Client: How does a nanobody grip a mostly helical surface where greasy side chains lie among charged ones? The target is a plasmid stabilization protein from Hyphomicrobiales.

Target sequence: MRVELAAKAESDLRDIALFIAADNPARAMSFYEELETACLELARFPERFQVIHSSDGAEIRRRVYGKYVILYRFFKIRIVVLRVVRGSINLDALFDGSDSEI

Starting nanobody: QVQLVESGGGLVQAGGSLRLSCAASGNFSIFYSVGWYRQTPGSQRELVATIPTLAFIAAGNTNYVDSVKGRFTISGDNAKNTVYLQMSSLKPEDTAVYYCNLKRVMKILSGSYEYWGQGTQVTVSS

The predicted pose of the binder on its target:
């Protein structure tokens, strides 16, 4: 089972790391490692977390991690982390556009 | 695919200074570590210094081999996709080919695990 990051998810992790590093560089490093572990753990039980959006056989699931949520797609032997965002973000707005990707 | 090109090597007198540059052909991901290694003929490459690419944007932990601590400083410039090694108080034993290395630290990213440059010669005369 392989876990991959979509381009927006990589940017999200970068933005999170930058935000924390402004005041606490060591914590930015440690927290990014925690988020990486949380993403890799999706491979153990990929269907454990809640489906929050479903369209034509494509299910998007949400894992809560602290103040953040990991949005991912599970596809047979592959997991793609789509986004890592603050839990307070309006998730419905992410699915509002004509794009199939968030 | 990332191409690394070192520059800034040359001949310098003992006690002198040089600044090595390592330019990358693409944007550094924040999930890599950049290192400087050096090699003399007949020996394995030895680590000199490392810097996580996150530190180009924010403070981060640099690491140095003991023999260069206090004399060498590694730094990055994200806008130029370039890593530097500022070398001062150079000694004849610092004479080597210096290689830039980019190594993946995050397991879930795609791409090659490691990239090397072609090297730049540093010669410190006594």
């Amino acid at each position: 089972m392989r876990v991959e990051l979509a381009a927006k998810a990589e940017s999200d992790l970068r933005d999170i790391a930058l935000f924390i590093a402004a005041d606490n560089p060591a914590r930015a490093m440690s927290f990014y490692e925690e988020l990486e572990t949380a993403c890799l753990e999706l491979a153990r039980f990929p269907e454990r977390f809640q489906v929050i959006h479903s369209s034509d056989g494509a299910e998007i699931r949400r894992r809560v991690y602290g103040k953040y949520v990991i949005l991912y797609r599970f596809f047979k032997i592959r997991i793609v982390v789509l986004r890592v965002v603050r839990g307070s973000i309006n998730l419905d707005a992410l699915f509002d556009g004509s794009d199939s990707e968030i | 695919q990332v191409q690394l090109v070192e520059s800034g090597g040359g001949l310098v007198q003992a006690g002198g200074s040089l600044r090595l540059s390592c330019a990358a052909s693409g944007n550094f991901s924040i999930f890599y570590s950049v290192g400087w290694y050096r090699q003399t003929p007949g020996s394995q490459r030895e680590l000199v210094a490392t810097i996580p690419t996150l530190a180009f944007i924010a403070a981060g932990n640099t690491n140095y081999v003991d023999s260069v601590k206090g004399r060498f400083t590694i730094s990055g410039d994200n806008a130029k996709n370039t890593v530097y090694l500022q070398m001062s108080s150079l000694k004849p034993e610092d004479t080597a080919v210096y290689y830039c290395n980019l190594k993946r630290v995050m397991k879930i990213l795609s791409g090659s695990y490691e990239y090397w440059g072609q090297g730049t010669q540093v010669t410190v005369s006594s």

Consultant: It has to cover the hydrocarbon without stranding charges away from water. All the structures and binding outcomes here are computational predictions, not measurements. Numbering runs sequentially along each chain, with no antibody scheme.

In the starting model, CDR1 lies against target L13, R14 and Y32, and CDR2 against target L18, P25 and M29. CDR3 reaches the target's strand residues V3 and L5 and helical Y32, E36 and L40. Each mutant carries swaps in the nanobody and is compared with the incumbent, the best design so far.

Client: What happens with I57L and A59V in CDR2?

Consultant: The ranking hardly moves, so the starting design stays. V59 keeps target P25, adds M29 and forms a backbone hydrogen bond with A26. However, position 57 lets go of target L18, and binder F31 loses target L13. The gains and losses may cancel.

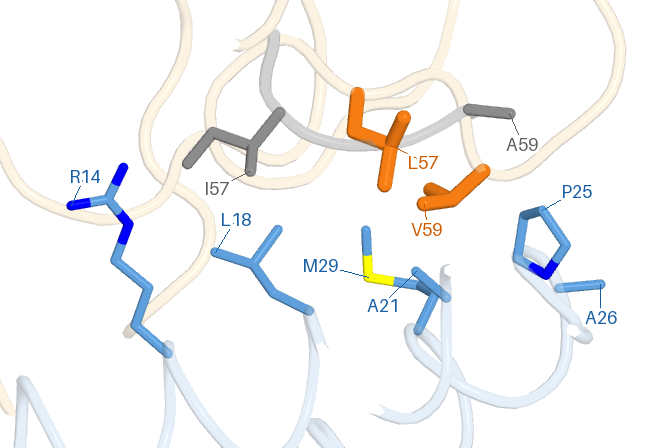
I57L and A59V near target L18, P25, A26 and M29, with old side chains gray, new ones orange and target residues blue. The close-ups each come from a single predicted structure, whose polar contacts are dashed; some don't hold up in repeat predictions, and the text doesn't count them.

Client: And M106L with I108L in CDR3?

Consultant: This pair is predicted to strengthen binding greatly and becomes the incumbent. Position 106 gives up target L5 but keeps Y32 and E36. L108 retains target V3, L5 and L40, and adds both packing and a backbone hydrogen bond with E36. Leucine's shape may seat the loop better, though neither swap can be credited alone.

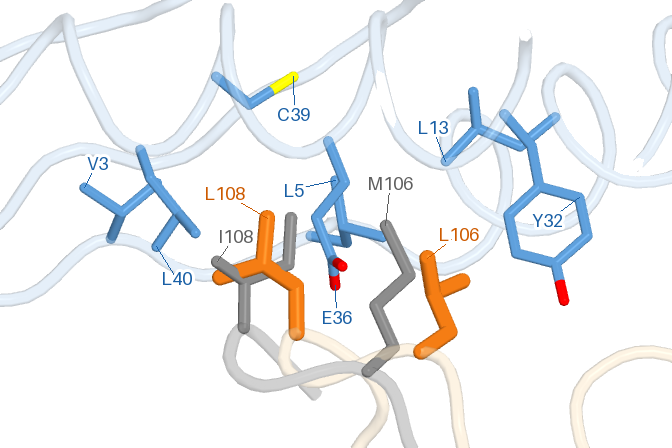
M106L and I108L among target V3, L5, Y32, E36 and L40.

Client: What about V105A and K107A in the same loop?

Consultant: The mutant scores far below the incumbent, with no reliable docking arrangement. V105 only grazes target Y32 and E36, while K107 rests against E36 and hydrogen-bonds to it through the backbone. Alanine keeps that backbone, so the loss may involve side-chain packing, charge or loop shape.

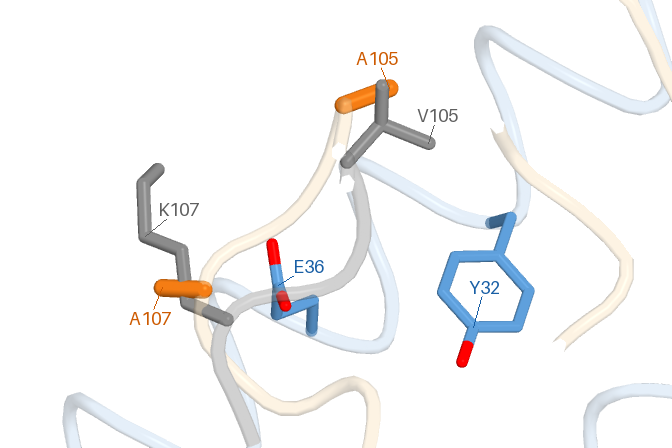
V105A and K107A beside target Y32 and E36.

Client: Suppose tyrosine enters CDR1 and CDR2, as F31Y and A58Y?

Consultant: The calculation strongly disfavors that. Y31 keeps target L13, R14 and Y32 and adds a hydrogen bond to the R14 backbone, while Y58 adds target A22 to A21 and P25. But binder P52, I57 and A59 lose target M29, L18 and P25, respectively. The added bulk may lever CDR2 away.

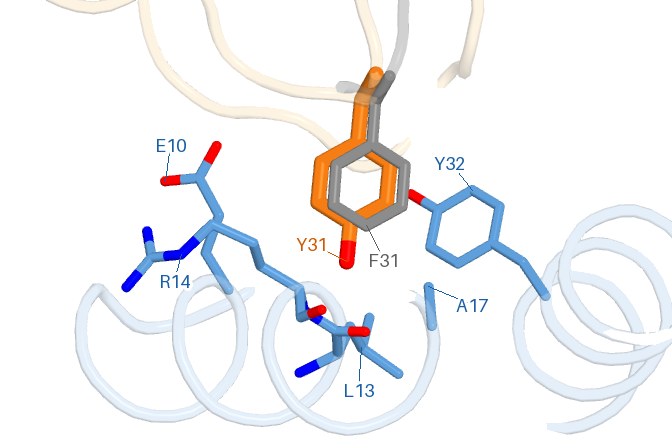
F31Y near target L13, R14 and Y32.

Client: How do L54I in CDR2 and L108D fare?

Consultant: They rank far worse, and the model cannot place the binder with confidence. In the incumbent, L54 touches target A21, and L108 sits among target V3, L5 and L40. Pushing a carboxylate into that greasy patch, beside acidic E36, is the likelier problem.

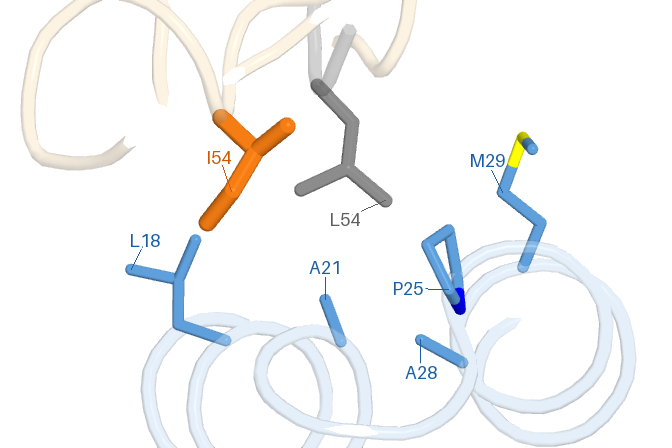
L54I near target A21, A28 and M29.

Client: What of F31D, with S112P in CDR3?

Consultant: The calculation favors this mutant, and both swaps carry forward. Where F31 lies against target L13, R14 and Y32, D31 forms a salt bridge with R14 and a hydrogen bond to Y32. Position 112 has no consistent contact either way, though proline could stiffen the loop.

Elsewhere, binder V105 gains target M29, L106 gains target E33, and the S110 backbone bonds to target E10. Binder I57 and K107 lose their packing with target L18 and E36. The charge pairing is a plausible cause, but it isn't isolated.

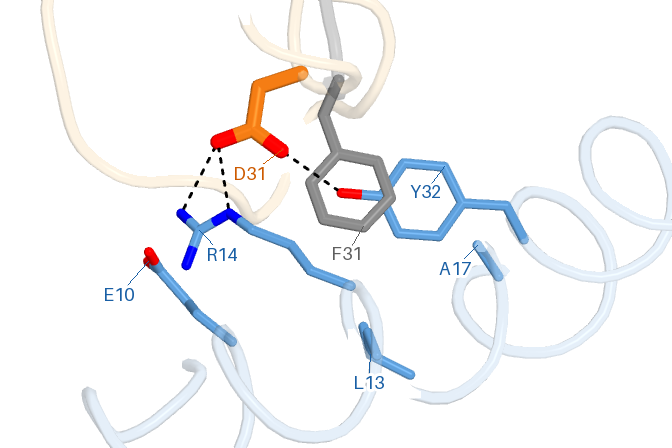
F31D near target E10, R14 and Y32.

Client: Where do I30H in CDR1 and L54A land?

Consultant: They score below the incumbent. H30 keeps target R14 and L18 but loses the Y32 contact that isoleucine makes. A54 no longer reaches target A28 and M29. Both changes plausibly leave hydrophobic surface uncovered.

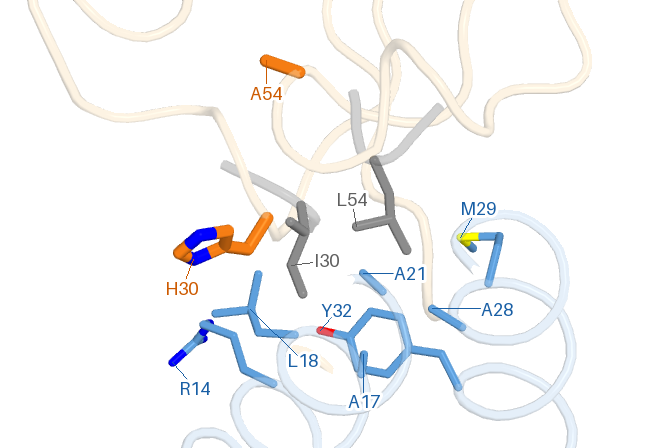
I30H and L54A near target R14, L18, A28, M29 and Y32.

Client: And P52G with L54I, both in CDR2?

Consultant: They score about level with the incumbent, which stays. P52 loses target M29 on becoming glycine, and I54 holds neither of leucine's partners, target A28 and M29. The contacts don't explain why this costs so little.

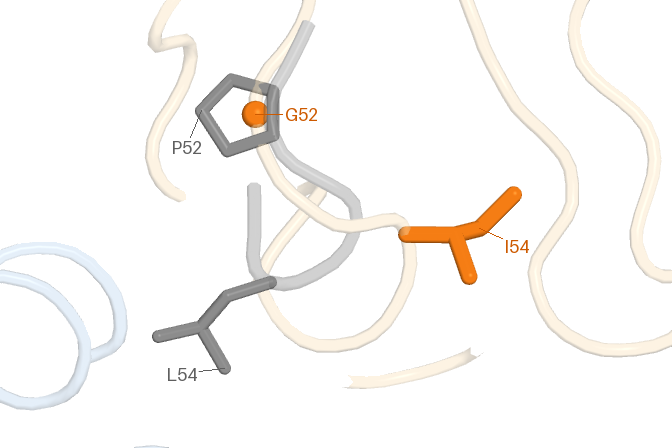
P52G and L54I, with the old binder laid onto the new pose and no target residue close enough to draw.

Client: What if L106M and L108I restore the original CDR3 residues there?

Consultant: Binding is predicted to weaken. M106 keeps target Y32 and E36 but loses E33, while I108 keeps all of leucine's partners and the backbone bond. This agrees with the earlier preference for the leucine pair, perhaps through fine differences in fit.

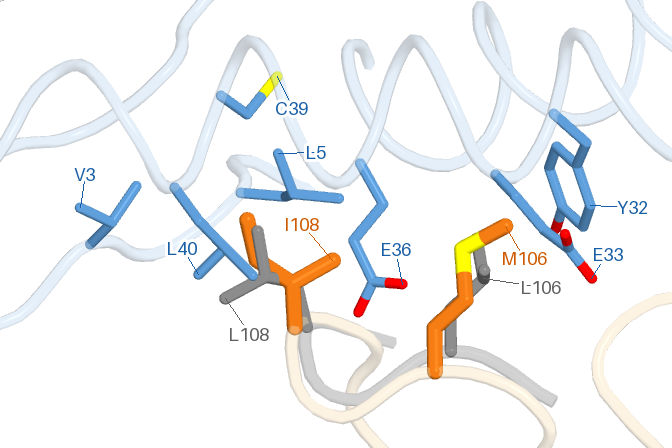
L106M and L108I near target L5, Y32, E33, E36 and L40.

Client: How about D31A and L108G?

Consultant: That mutant ranks far worse and has no dependable pose. Alanine cannot make the salt bridge to target R14 or the hydrogen bond to Y32, and glycine offers no side chain to target V3, L5 and L40. Either loss could be responsible.

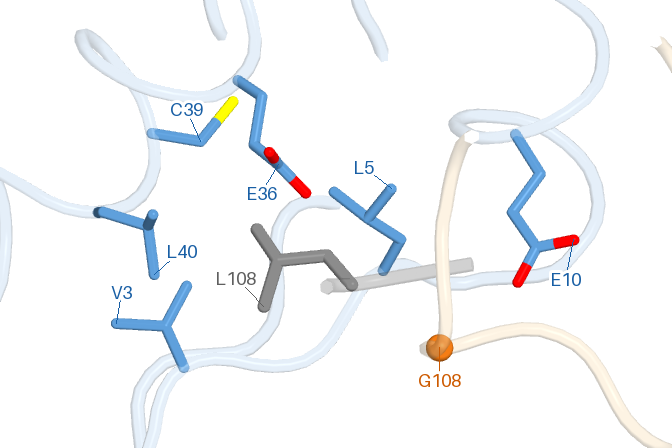
L108G near target V3, L5 and L40, with the mutant laid onto the earlier design's pose.

Client: What do D31M and A58S do?

Consultant: They score below the incumbent. M31 merely brushes target R14, without aspartate's salt bridge or its bond to Y32. The more polar S58 only skims target P25, where alanine rests against the ring. Each seems a poorer chemical match to its neighbor.

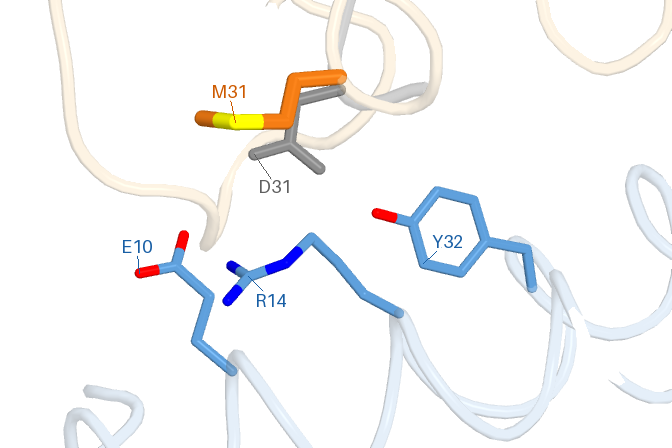
D31M near target E10, R14 and Y32.

Client: And L54F with L106I?

Consultant: The calculation disfavors them. F54 trades target A28 for A17 and A21 while keeping M29, and I106 retains target Y32, E33 and E36. The contacts offer no clear reason, though ring size or altered branching could matter.

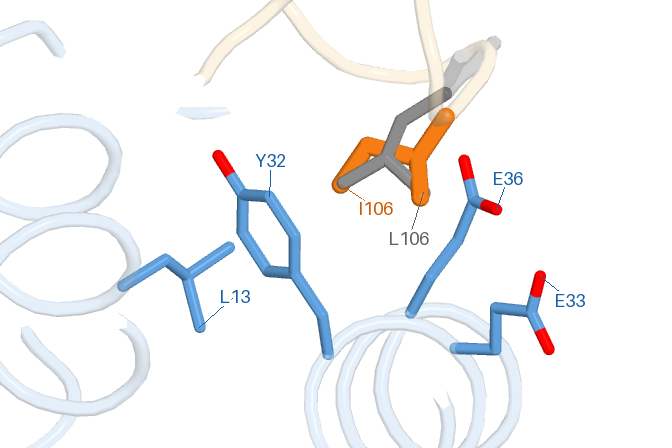
L106I beside target Y32, E33 and E36.

Client: What comes of L54I with I57G?

Consultant: This mutant ranks better and takes over as incumbent. I54 lies against target A17, A21 and M29, in place of leucine's A28 and M29. Position 57 has no stable contact before or after. Since L54I brings no gain alongside P52G, its value seems to depend on the surrounding loop, which G57 may let settle differently.

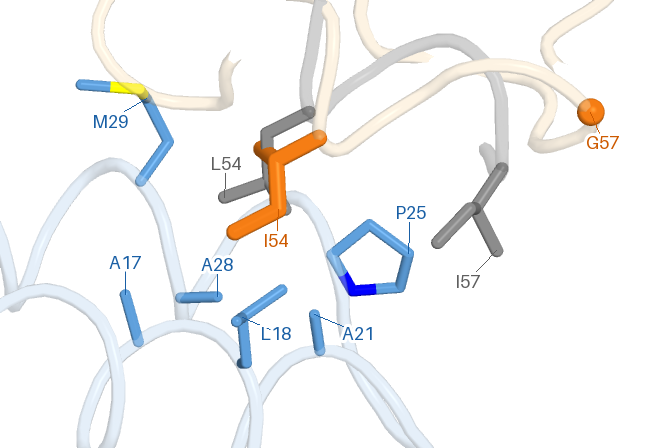
L54I and I57G near target A17, A21, A28 and M29.

Client: Then what about D31Y and I54L?

Consultant: Predicted binding weakens sharply. Y31 hydrogen-bonds to the backbone of target E10 and R14 but gives up the salt bridge and the bond to Y32. L54 keeps only target M29, and binder L106 loses target E33. Removing aspartate's like charge near E10 apparently doesn't compensate.

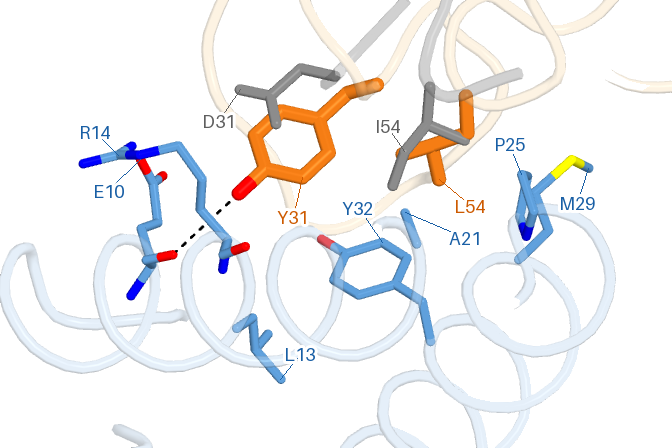
D31Y and I54L near target E10, R14, A21, M29 and Y32.

Client: How do V105L and L106M compare?

Consultant: They score far below the incumbent. L105 keeps target M29 but loses Y32, which binder I30 also loses, although M106 retains target Y32, E33 and E36. The longer side chains may disturb the fit around that tyrosine.

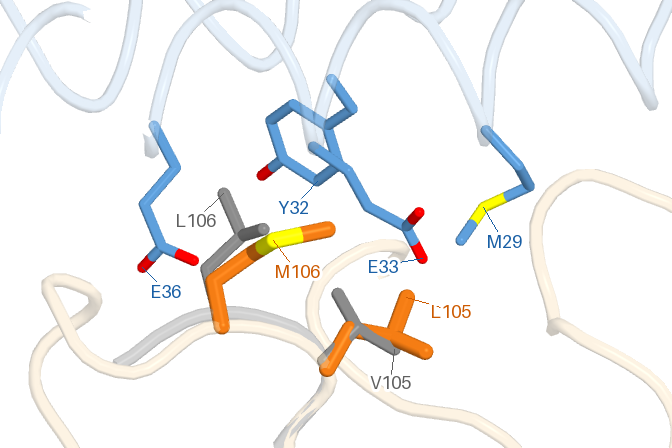
V105L and L106M near target M29, Y32, E33 and E36.

Client: And D31E with L108F?

Consultant: The pair is heavily disfavored, and no trustworthy complex emerges. Glutamate keeps the charge that pairs with target R14 but adds length, while phenylalanine brings a rigid ring to target V3, L5 and L40. Either might spoil the geometry.

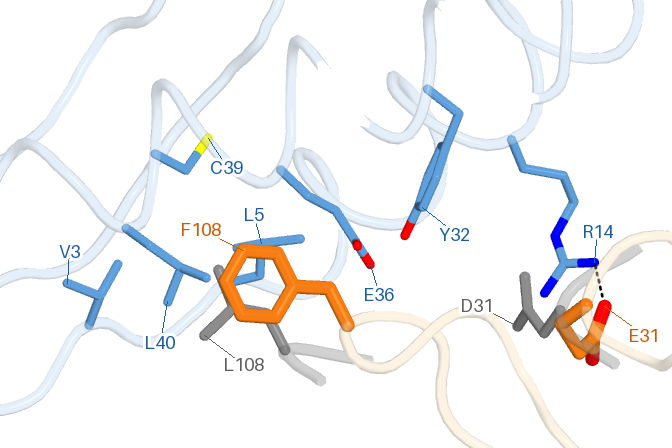
D31E and L108F near target V3, L5, R14, Y32 and L40.

Client: What if L108F comes with I30V instead?

Consultant: That also ranks far worse. F108 keeps target L5, E36, L40 and the backbone bond, but leaves V3 for L13 and C39. The shorter V30 keeps target R14 and L18 and loses Y32. Binder D31 is no longer close to target E10, so the binder may have shifted to accommodate the ring.

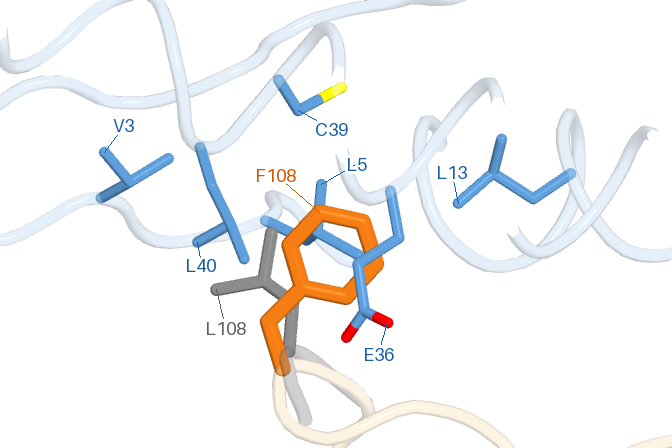
L108F among target V3, L5, L13, C39 and L40.

Client: What about D31Q and V105I?

Consultant: They are predicted to weaken binding. Neutral Q31 hydrogen-bonds to target E10 in place of aspartate's links to R14 and Y32. I105 keeps target M29 but loses Y32, which binder L109 picks up. The new contacts seem a poor exchange for the old ones.

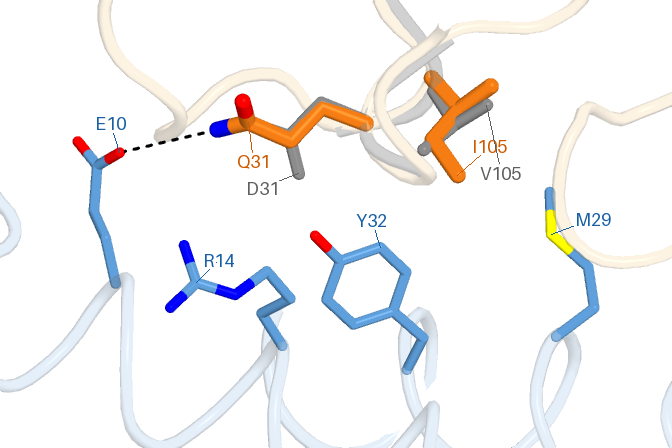
D31Q and V105I near target E10, R14, M29 and Y32.

Client: And L106F with L108K?

Consultant: The mutant scores far below the incumbent, and its placement is uncertain. A ring may crowd leucine's spot against target Y32, E33 and E36. Lysine could in principle pair with E36, but it brings charge to the hydrophobic V3, L5 and L40.

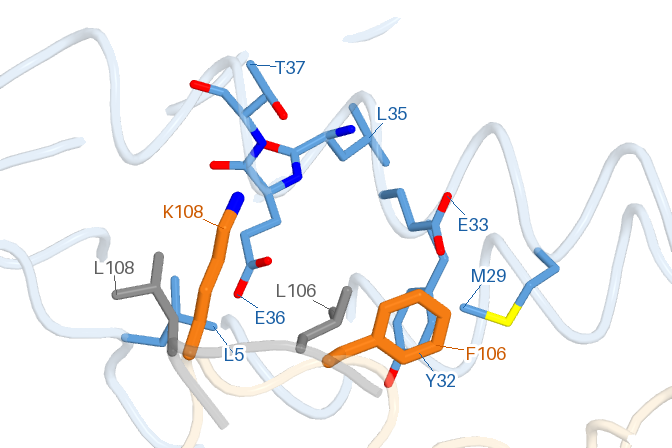
L106F and L108K near target L5, Y32, E33 and E36, with the mutant laid onto the earlier design's pose.

Client: Which design comes out best overall?

Consultant: The one carrying F31D, L54I, I57G, M106L, I108L and S112P. It ranks far better than the start, with a confidently predicted interface.

Final nanobody: QVQLVESGGGLVQAGGSLRLSCAASGNFSIDYSVGWYRQTPGSQRELVATIPTIAFGAAGNTNYVDSVKGRFTISGDNAKNTVYLQMSSLKPEDTAVYYCNLKRVLKLLSGPYEYWGQGTQVTVSS

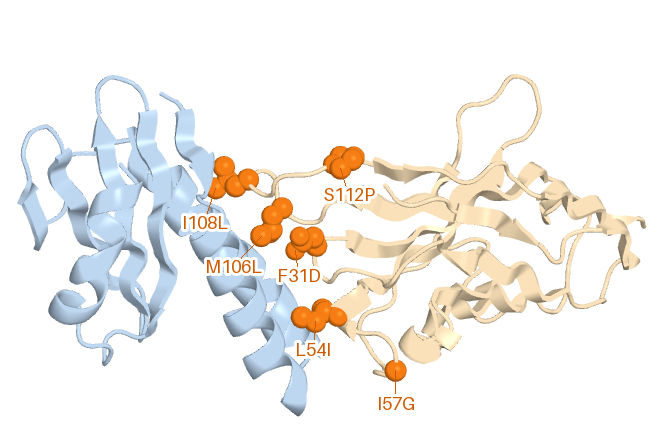
The whole final complex, with the target pale blue, the binder pale orange and side chains that differ from the start as orange spheres.

Client: So what does this target want from a binder?

Consultant: The predictions favor leucine at binder 108, against target V3, L5 and L40, and at 106, against target Y32, E33 and E36. The backbones of binder K107 and L108 bond to target E36, and binder S110 bonds to target E10. The predictions also favor aspartate at 31 for target R14 and Y32, with I30 and V105 covering that tyrosine. In CDR2, they favor isoleucine at 54 on target A17, A21 and M29 when paired with G57, while A58 stays small against target P25.

Mutants with charge, glycine or a ring at 108 are strongly disfavored. So, to varying degrees, are those that replace D31, enlarge V105 or lose the packing around target Y32. Because the swaps come in pairs, these preferences are inferences, and real binding remains unknown.